The target was the UPF0213 protein C3430_21400 from Gammaproteobacteria.

Target sequence: MTSWYLYLIRTADNMLYTGITTDVERRYKQHQSGKGAKALRGKGELTLAFSAPVGDRSLALRVEYRIKKLTKRQKEQLVAEGEGFAALVSSLQTPALKND

Starting nanobody sequence: EVQLVESGGGLVQPGGSLTLSCAASGFTLSDYHMAWYRQAPGKKRELVAGITRSGNAYYMDSVKGRFTISRDNAKNSVYLQMNSLRAEDTAVYYCATQLFTSSGFRWVWGQGTLVTVSS

Co-folded model of the target and the binder:
């Protein structure tokens, strides 16, 4: 079983890019070498700001969508504290529960 | 053993200056991006400044023009020069990085150093 990870990459101009992958180190190196996402090309030195396991690909895609909607401030809070990430992932695993 | 140790915090009057230092041991600092974070009482930890391996620095808006991050790879250290300090800069300051390990990226945090800006 291959686990998917959610990661954030910081660009030299201090923006945060959201992605998912099964191999964070390999994907980061691809981005750094210019062979990854178009959005990261020409953005200078890249740093990995956050990574955490999610689960299967379907869950990772849903987590990625939710994280991409966060503001820069909210993404920085995730980087600094990890706050809310586990709860977000859990909420996307239990779609049958009534919203109370 | 991998460690980051902050120093240089203290009590200072508004408008004053402090230099924070962060010494790294157990890894080669020049291979990694480094950052300063701070946490004020009752607040969440927030990024203050960062510096890339190549020396590019970036800052949160509230400290731009007042704080300067720098690194000295020969001393395996990173610094935060804080000028024109204000009461709202009162916080515990941490240096931090992420290391590549065989199990992925791992955060390394220092113990923190307290900065109090008060008249």
């Amino acid at each position: 079983m291959t686990s998917w990870y959610l990661y954030l990459i910081r660009t030299a101009d201090n923006m945060l890019y959201t992605g998912i992958t099964t191999d964070v180190e390999r994907r980061y190196k691809q981005h750094q070498s210019g062979k990854g996402a178009k959005a990261l090309r020409g953005k200078g030195e890249l740093t990995l700001a956050f990574s955490a396991p999610v689960g299967d690909r379907s869950l990772a895609l849903r987590v990625e969508y939710r994280i991409k909607k966060l503001t820069k401030r909210q993404k920085e809070q995730l980087v600094a504290e990890g706050e809310g990430f586990a709860a977000l992932v859990s909420s996307l695993q239990t779609p049958a529960l009534k919203n109370d | 053993e991998v460690q980051l140790v902050e120093s240089g915090g203290g009590l200072v009057q508004p408008g004053g200056s402090l230099t924070l230092s962060c010494a790294a041991s157990g890894f080669t600092l020049s291979d990694y991006h480094m950052a300063w974070y701070r946490q004020a009482p009752g607040k969440k930890r927030e990024l203050v400044a960062g510096i890339t391996r190549s020396g590019n620095a970036y800052y949160m808006d509230s400290v731009k023009g007042r704080f300067t991050i720098s690194r000295d790879n020969a001393k395996n250290s990173v610094y935060l020069q804080m000028n024109s300090l204000r009461a709202e800069d009162t916080a515990v300051y941490y240096c931090a990085t992420q290391l590549f390990t065989s199990s992925g990226f791992r955060w390394v945090w220092g113990q923190g150093t307290l900065v109090t800006v008060s008249s």

All structures and binding effects described here were computed and would need confirmation by experiment.

Carrying R53Y/S54R/Q98K, the binder was predicted to attach far less firmly than the starting design. Its CDR2 residues Arg53 and Ser54 had hydrogen-bonded to target Glu45, with Arg53 adding a salt bridge, while Gln98 in CDR3 had grazed the target strand from Leu48 to Ser51. The variant could not be placed reliably, and no single substitution could be blamed. The starting sequence remained the working design.

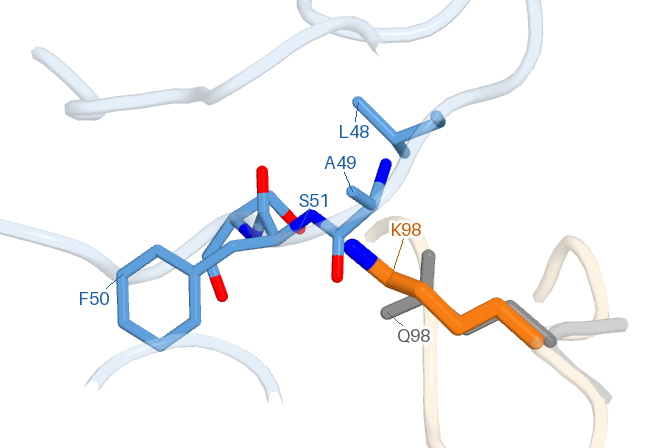
Q98K is overlaid on the earlier pose, with the old side chain gray, the new one orange and target residues Leu48 to Ser51 blue. Throughout, dashed lines are the polar contacts of just the one model drawn; the description keeps to bonds found in a majority of the models.

After Y58Q, predicted binding was far worse than that of the working design. Binder Tyr58 in CDR2 had hydrogen-bonded to target Arg10 and rested against both Arg10 and Asn14. Glutamine can also form hydrogen bonds, so the missing ring was a plausible cause, although no dependable complex emerged to confirm this.

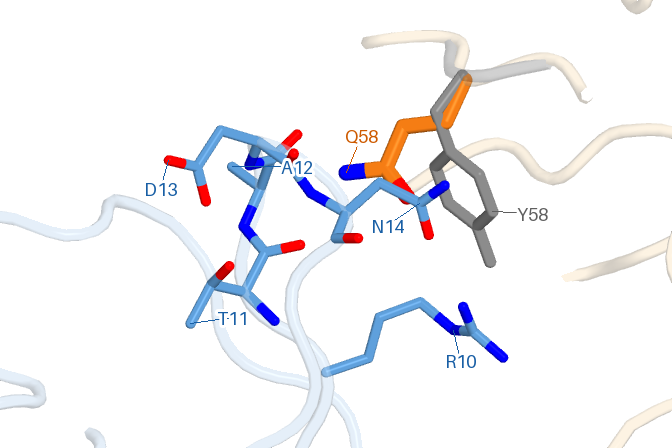
Y58Q is overlaid on the earlier pose beside target residues Arg10 to Asn14.

After T52Y/F105S, the binder was expected to bind far more loosely. Its Thr52 in CDR2 had hydrogen-bonded to target Glu45, and its Phe105 in CDR3 had lain against target Val24 and Leu48. Crowding at the first site or lost hydrophobic contact at the second might have been responsible, but the variant's placement was uncertain.

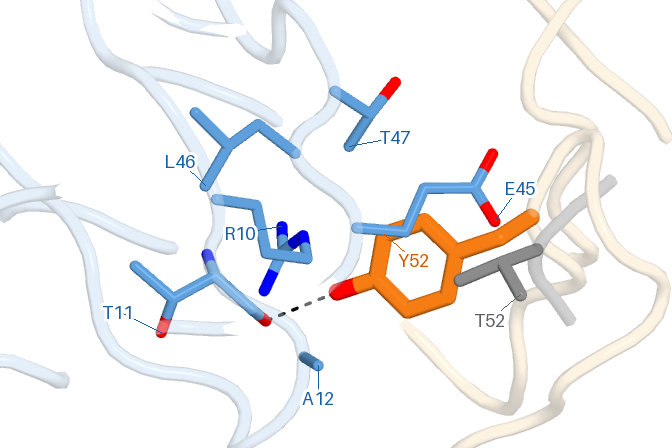
T52Y is shown with target residues Arg10 to Ala12 and Glu45 to Thr47.

With T52Y/S54N/Y58T, the binder was modelled as attaching far less firmly, and it found no clear orientation. This trial altered two CDR2 hydrogen-bond partners of target Glu45 and removed the ring beside target Arg10 and Asn14, so the individual costs could not be separated.

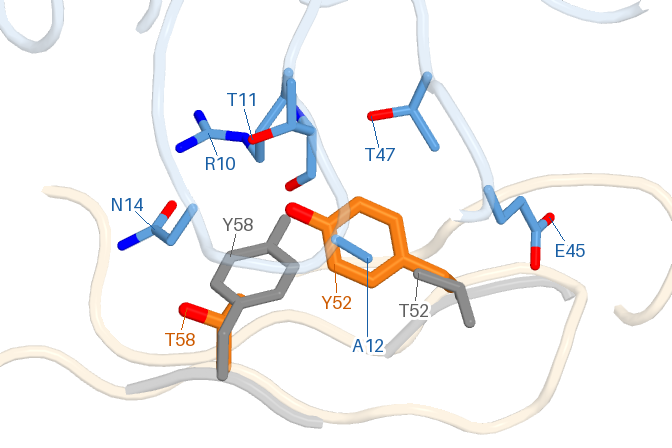
T52Y/Y58T is overlaid on the earlier pose near target Arg10, Asn14, Glu45 and Thr47.

Binding after R53S/S54R was computed to be far worse than that of the working design. The pair shifted an arginine one place along CDR2, replacing two side chains that had bonded to target Glu45. Keeping a positive charge nearby was apparently insufficient, though no reliable structure showed why.

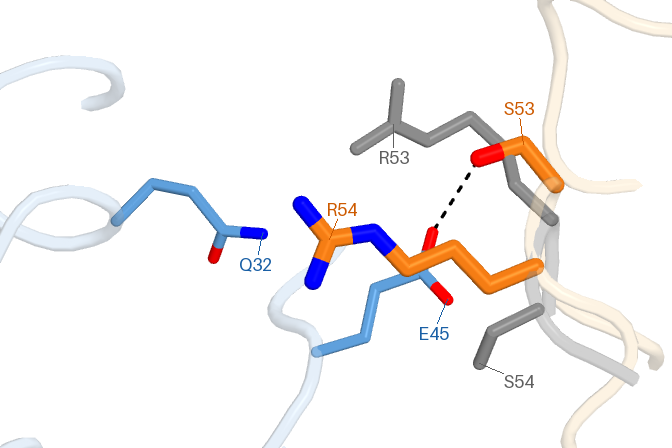
R53S/S54R is shown with target Gln32 and Glu45.

After T52S/R53P/S54G, the binder was predicted to bind far more loosely. All three original residues had hydrogen-bonded to target Glu45. Proline restricts a backbone and glycine frees it, so the combination may have reshaped CDR2, but the resulting contacts could not be established.

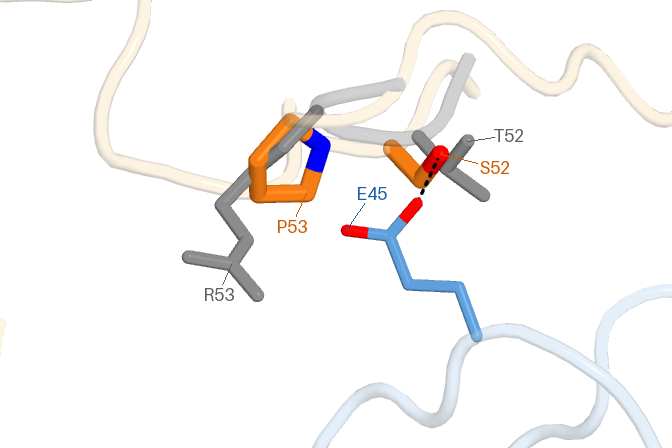
T52S/R53P is shown with target Glu45.

Carrying F105L, the binder was expected to attach more firmly. Its phenylalanine had touched Val24 on a target helix and Leu48 on the strand, whereas leucine lay along the strand at Leu48 and Phe50. Binder Trp107 gained a hydrogen bond to the backbone of target Val79, while binder Lys44, Arg45 and Phe100 lost packing against target Glu83, Glu81 and Glu25, respectively. The smaller hydrophobic side chain probably fitted the strand better. This variant became the working design.

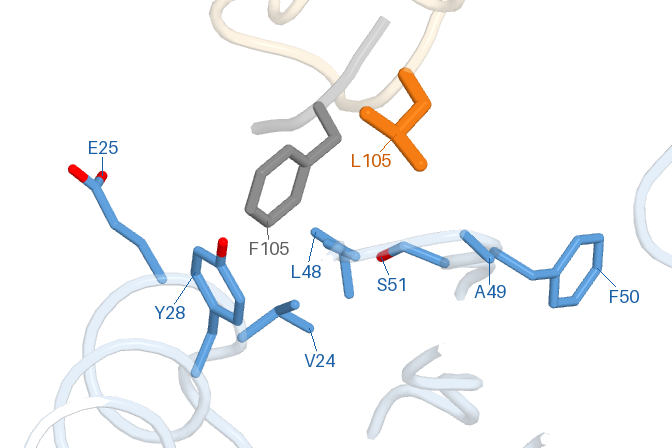
F105L is shown with target Val24, Glu25, Tyr28 and Leu48 to Ser51.

Predicted binding after R53N was far worse than that of the new working design. Binder Arg53 had formed hydrogen bonds with target Tyr28 and Glu45 and a salt bridge with the latter. Asparagine is shorter and neutral, but without a trustworthy complex, lost contacts could not be distinguished from altered loop shape.

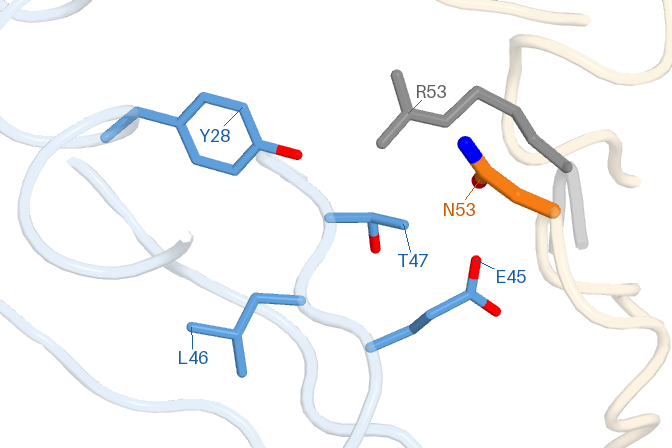
R53N is shown with target Tyr28 and Glu45 to Thr47.

After S54R/G104I, the binder was computed to bind more tightly. Its Arg54 traded serine's side-chain hydrogen bond to target Glu45 for packing, while keeping the backbone hydrogen bond. In CDR3, Ile104 brushed target Pro53, where glycine had made no lasting contact. Binder Phe100 settled against target Val24 and Glu25, and binder Ser103 against target Tyr5. The added packing may have outweighed the salt bridge that binder Arg53 lost. Both substitutions were carried forward, with neither earning separate credit.

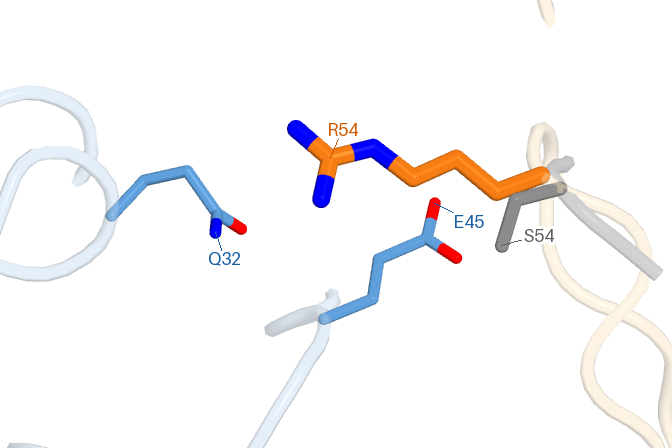
S54R is shown with target Gln32 and Glu45.

Carrying Y58H, the binder was predicted to attach far less firmly. Histidine still lay against target Arg10 and Asn14 but lacked tyrosine's hydrogen bond to Arg10. This suggested that a ring alone was insufficient and that the reach of the tyrosine hydroxyl mattered.

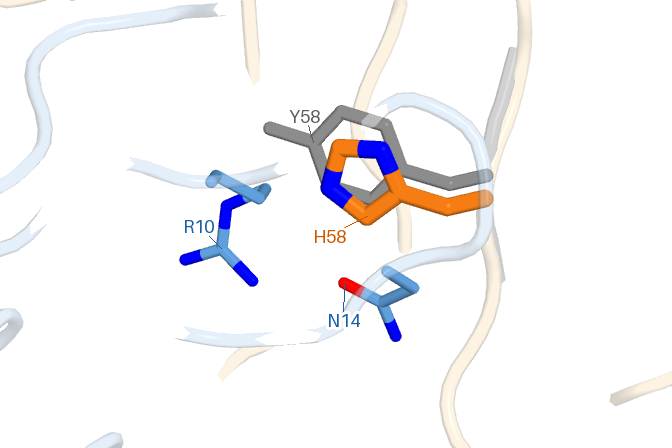
Y58H is shown with target Arg10 and Asn14.

Binding after R53P/S103G/W107H was modelled as better than that of the working design. Binder Arg53 had by then been making only glancing contact, and proline likewise skimmed target Glu45 and Thr47. Binder Gly103 gave up serine's packing against target Tyr5 and Val24 but kept its backbone hydrogen bond to Ser51. Binder His107 preserved the hydrogen bond to the backbone of target Val79, its packing shifting from Val79 to Ala80.

Elsewhere, binder Ile104 closed onto target Pro53, binder Leu105 gained a backbone-to-backbone hydrogen bond with target Ser51, and binder Thr52 took over from His33 against target Thr47. Closer pairing of CDR3 with the strand was a plausible explanation, and all three substitutions entered the working design.

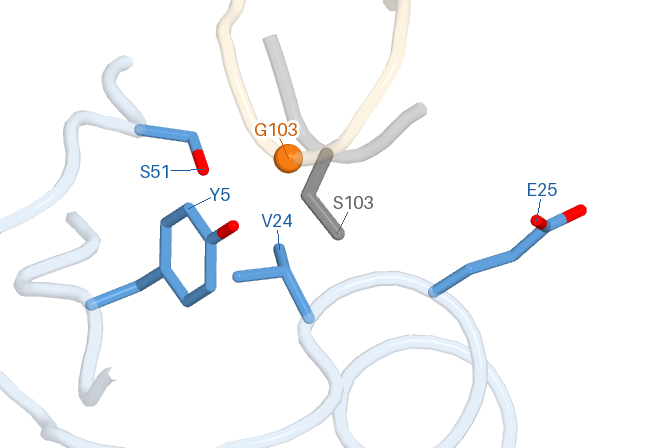
S103G is shown with target Tyr5, Val24, Glu25 and Ser51.

After Y58E/H107V, the binder was expected to bind far more loosely, and its position on the target was unresolved. Each substitution removed a ring that had supplied both packing and a hydrogen bond, the bonds going to target Arg10 and Val79. A negative charge near that arginine evidently did not compensate for the combined loss.

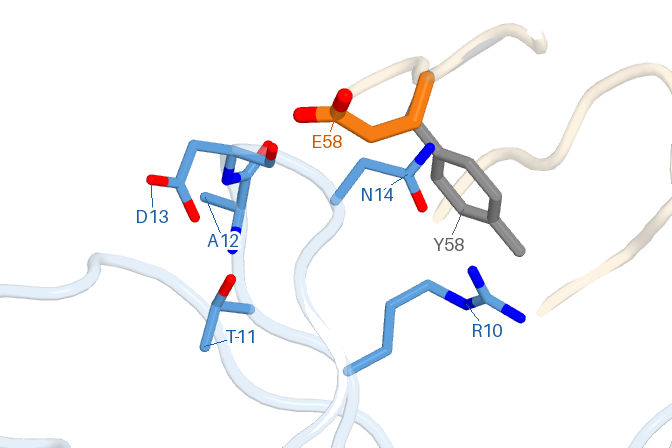
Y58E is overlaid on the earlier pose beside target residues Arg10 to Asn14.

With G103A, the binder was computed to attach less firmly. Alanine kept the backbone hydrogen bond to target Ser51 and added contact with target Tyr5, so the contacts did not explain the decline. Glycine's backbone freedom may have suited this part of CDR3.

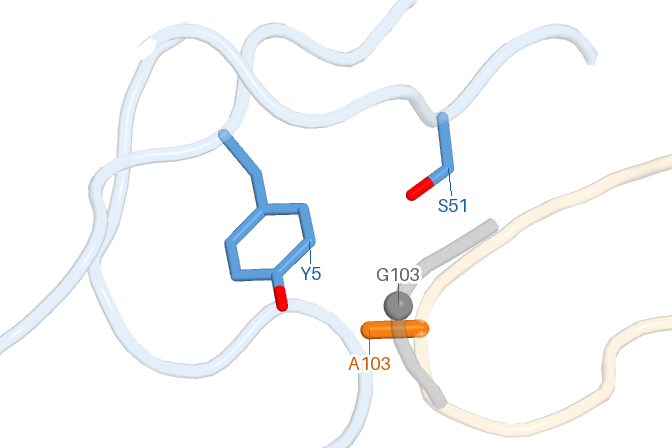
G103A is shown with target Tyr5 and Ser51.

After I104D, predicted binding was far worse than that of the working design. Isoleucine had rested on target Pro53, whereas aspartate only grazed target Tyr5, and binder Leu105 lost its backbone pairing with target Ser51. A charged group probably suited this nonpolar spot poorly. New contacts from binder His33 to target Thr47 and binder Lys44 to target Gln77 did not offset the loss.

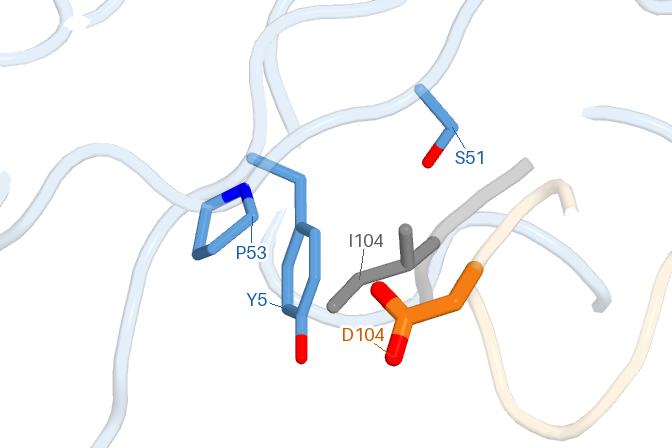
I104D is shown with target Tyr5, Ser51 and Pro53.

After T52S/R54Y, the binder was modelled as binding more loosely. Its Ser52 kept the hydrogen bond to target Glu45 but, lacking threonine's methyl group, lost packing against Glu45 and Thr47. Its Tyr54 touched Glu45 without the former backbone hydrogen bond. Either loss could have contributed, despite a regained salt bridge between binder Lys44 and target Glu83.

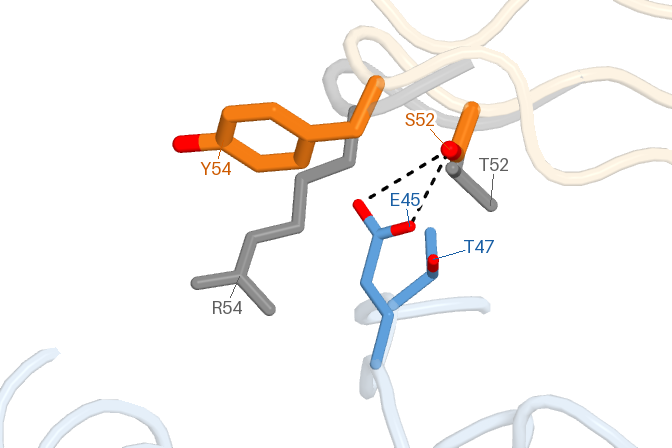
T52S/R54Y is shown with target Glu45 and Thr47.

Carrying G103R, the binder was predicted to attach less firmly. Like alanine, arginine reached target Tyr5 and retained the backbone hydrogen bond to Ser51. However, binder Ile104 left target Pro53, and binder Leu105 lost both packing and backbone pairing with target Ser51. A side chain here seemed to cost more in loop fit than it gained in contact.

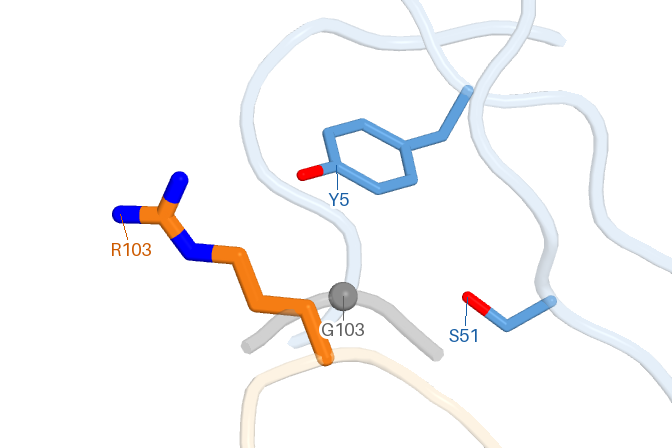
G103R is shown with target Tyr5 and Ser51.

Binding after T52K/I104N/H107L was computed to be far worse than that of the working design. The substitutions replaced hydrogen-bond partners of target Glu45 and Val79 and made the residue facing target Pro53 polar. No credible arrangement of the complex emerged to show which mattered most.

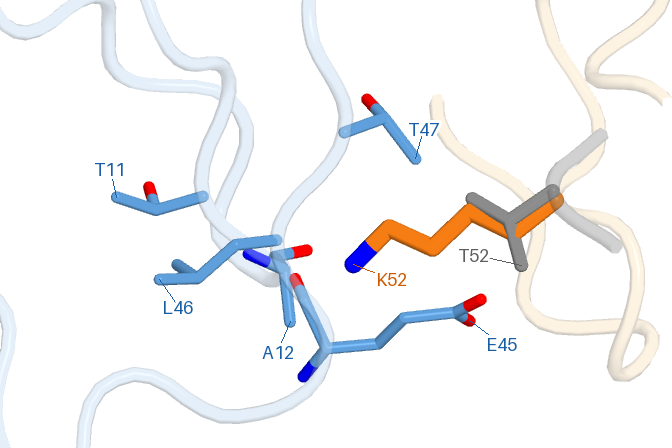
T52K is overlaid on the earlier pose near target Thr11, Ala12 and Glu45 to Thr47.

After Q98H/I104P/L105V, the binder was expected to bind far more loosely. Its His98 lost glutamine's hydrogen bond to the backbone of target Ala49, and its Pro104 only skimmed target Ser51 and Pro53. Binder Val105 kept a backbone hydrogen bond to target Ser51 but rested only on Leu48 and Phe50, where leucine had spanned Leu48 to Ser51. Together these changes appeared to loosen CDR3 from the strand.

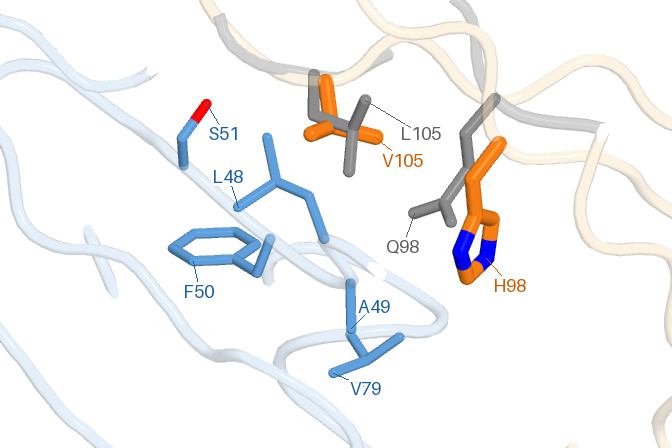
Q98H/L105V is shown with target Leu48 to Ser51 and Val79.

Carrying H107G, the binder was predicted to attach far less firmly. Glycine made no lasting contact, giving up histidine's hydrogen bond to the backbone of target Val79 and its packing against Ala80. Binder Trp109 came to rest on Ala80 instead, suggesting that packing alone could not replace histidine's contribution.

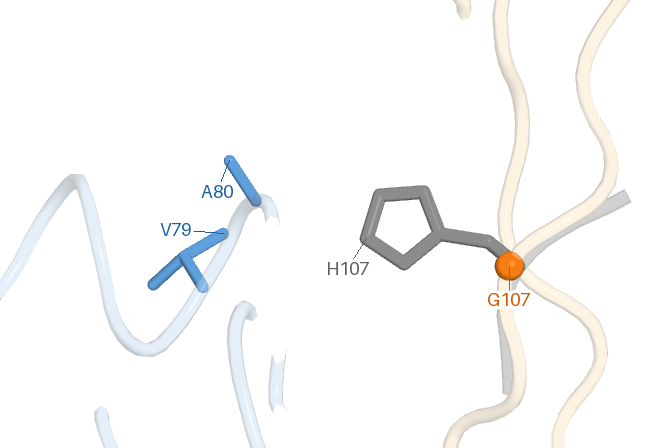
H107G is shown with target Val79 and Ala80.

The best design overall carried R53P/S54R/S103G/G104I/F105L/W107H. It was predicted to bind far better than the starting nanobody, and its interface was modelled with confidence.

Final sequence: EVQLVESGGGLVQPGGSLTLSCAASGFTLSDYHMAWYRQAPGKKRELVAGITPRGNAYYMDSVKGRFTISRDNAKNSVYLQMNSLRAEDTAVYYCATQLFTSGILRHVWGQGTLVTVSS

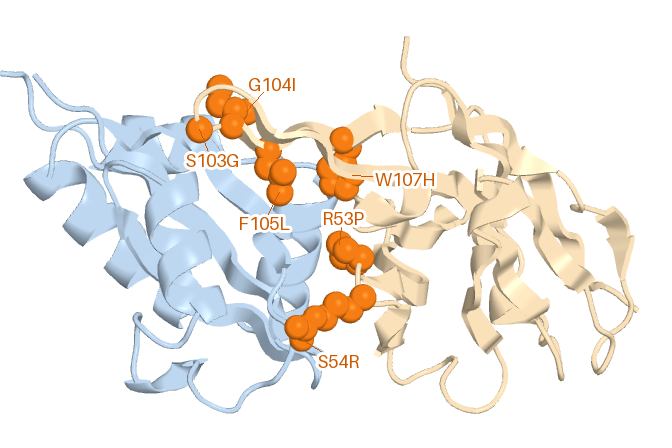
The final complex is shown with the target pale blue, the binder pale orange and the substituted side chains as orange spheres.

The predictions favored a binder whose CDR3 lay closely along the target strand from Leu48 to Pro53, with glycine at 103, a hydrophobic isoleucine at 104 and leucine at 105. Binder Gln98 supported this with a hydrogen bond to the strand, and Phe100 with packing against the neighboring helix. At binder position 107, they favored a ring able to hydrogen-bond to the backbone of target Val79. In CDR2, they favored Tyr58 against target Arg10 and Asn14, with binder Thr52, Asn56 and the backbone of Arg54 engaging target Glu45, where a salt bridge proved dispensable.

The predictions disfavored replacing binder Tyr58, adding a side chain at 103, placing an acid at 104 or stripping the side chain from 107. Binder Pro53 and Arg54 appeared in both improved and much poorer variants, so they were supported only in the company of the substitutions retained with them.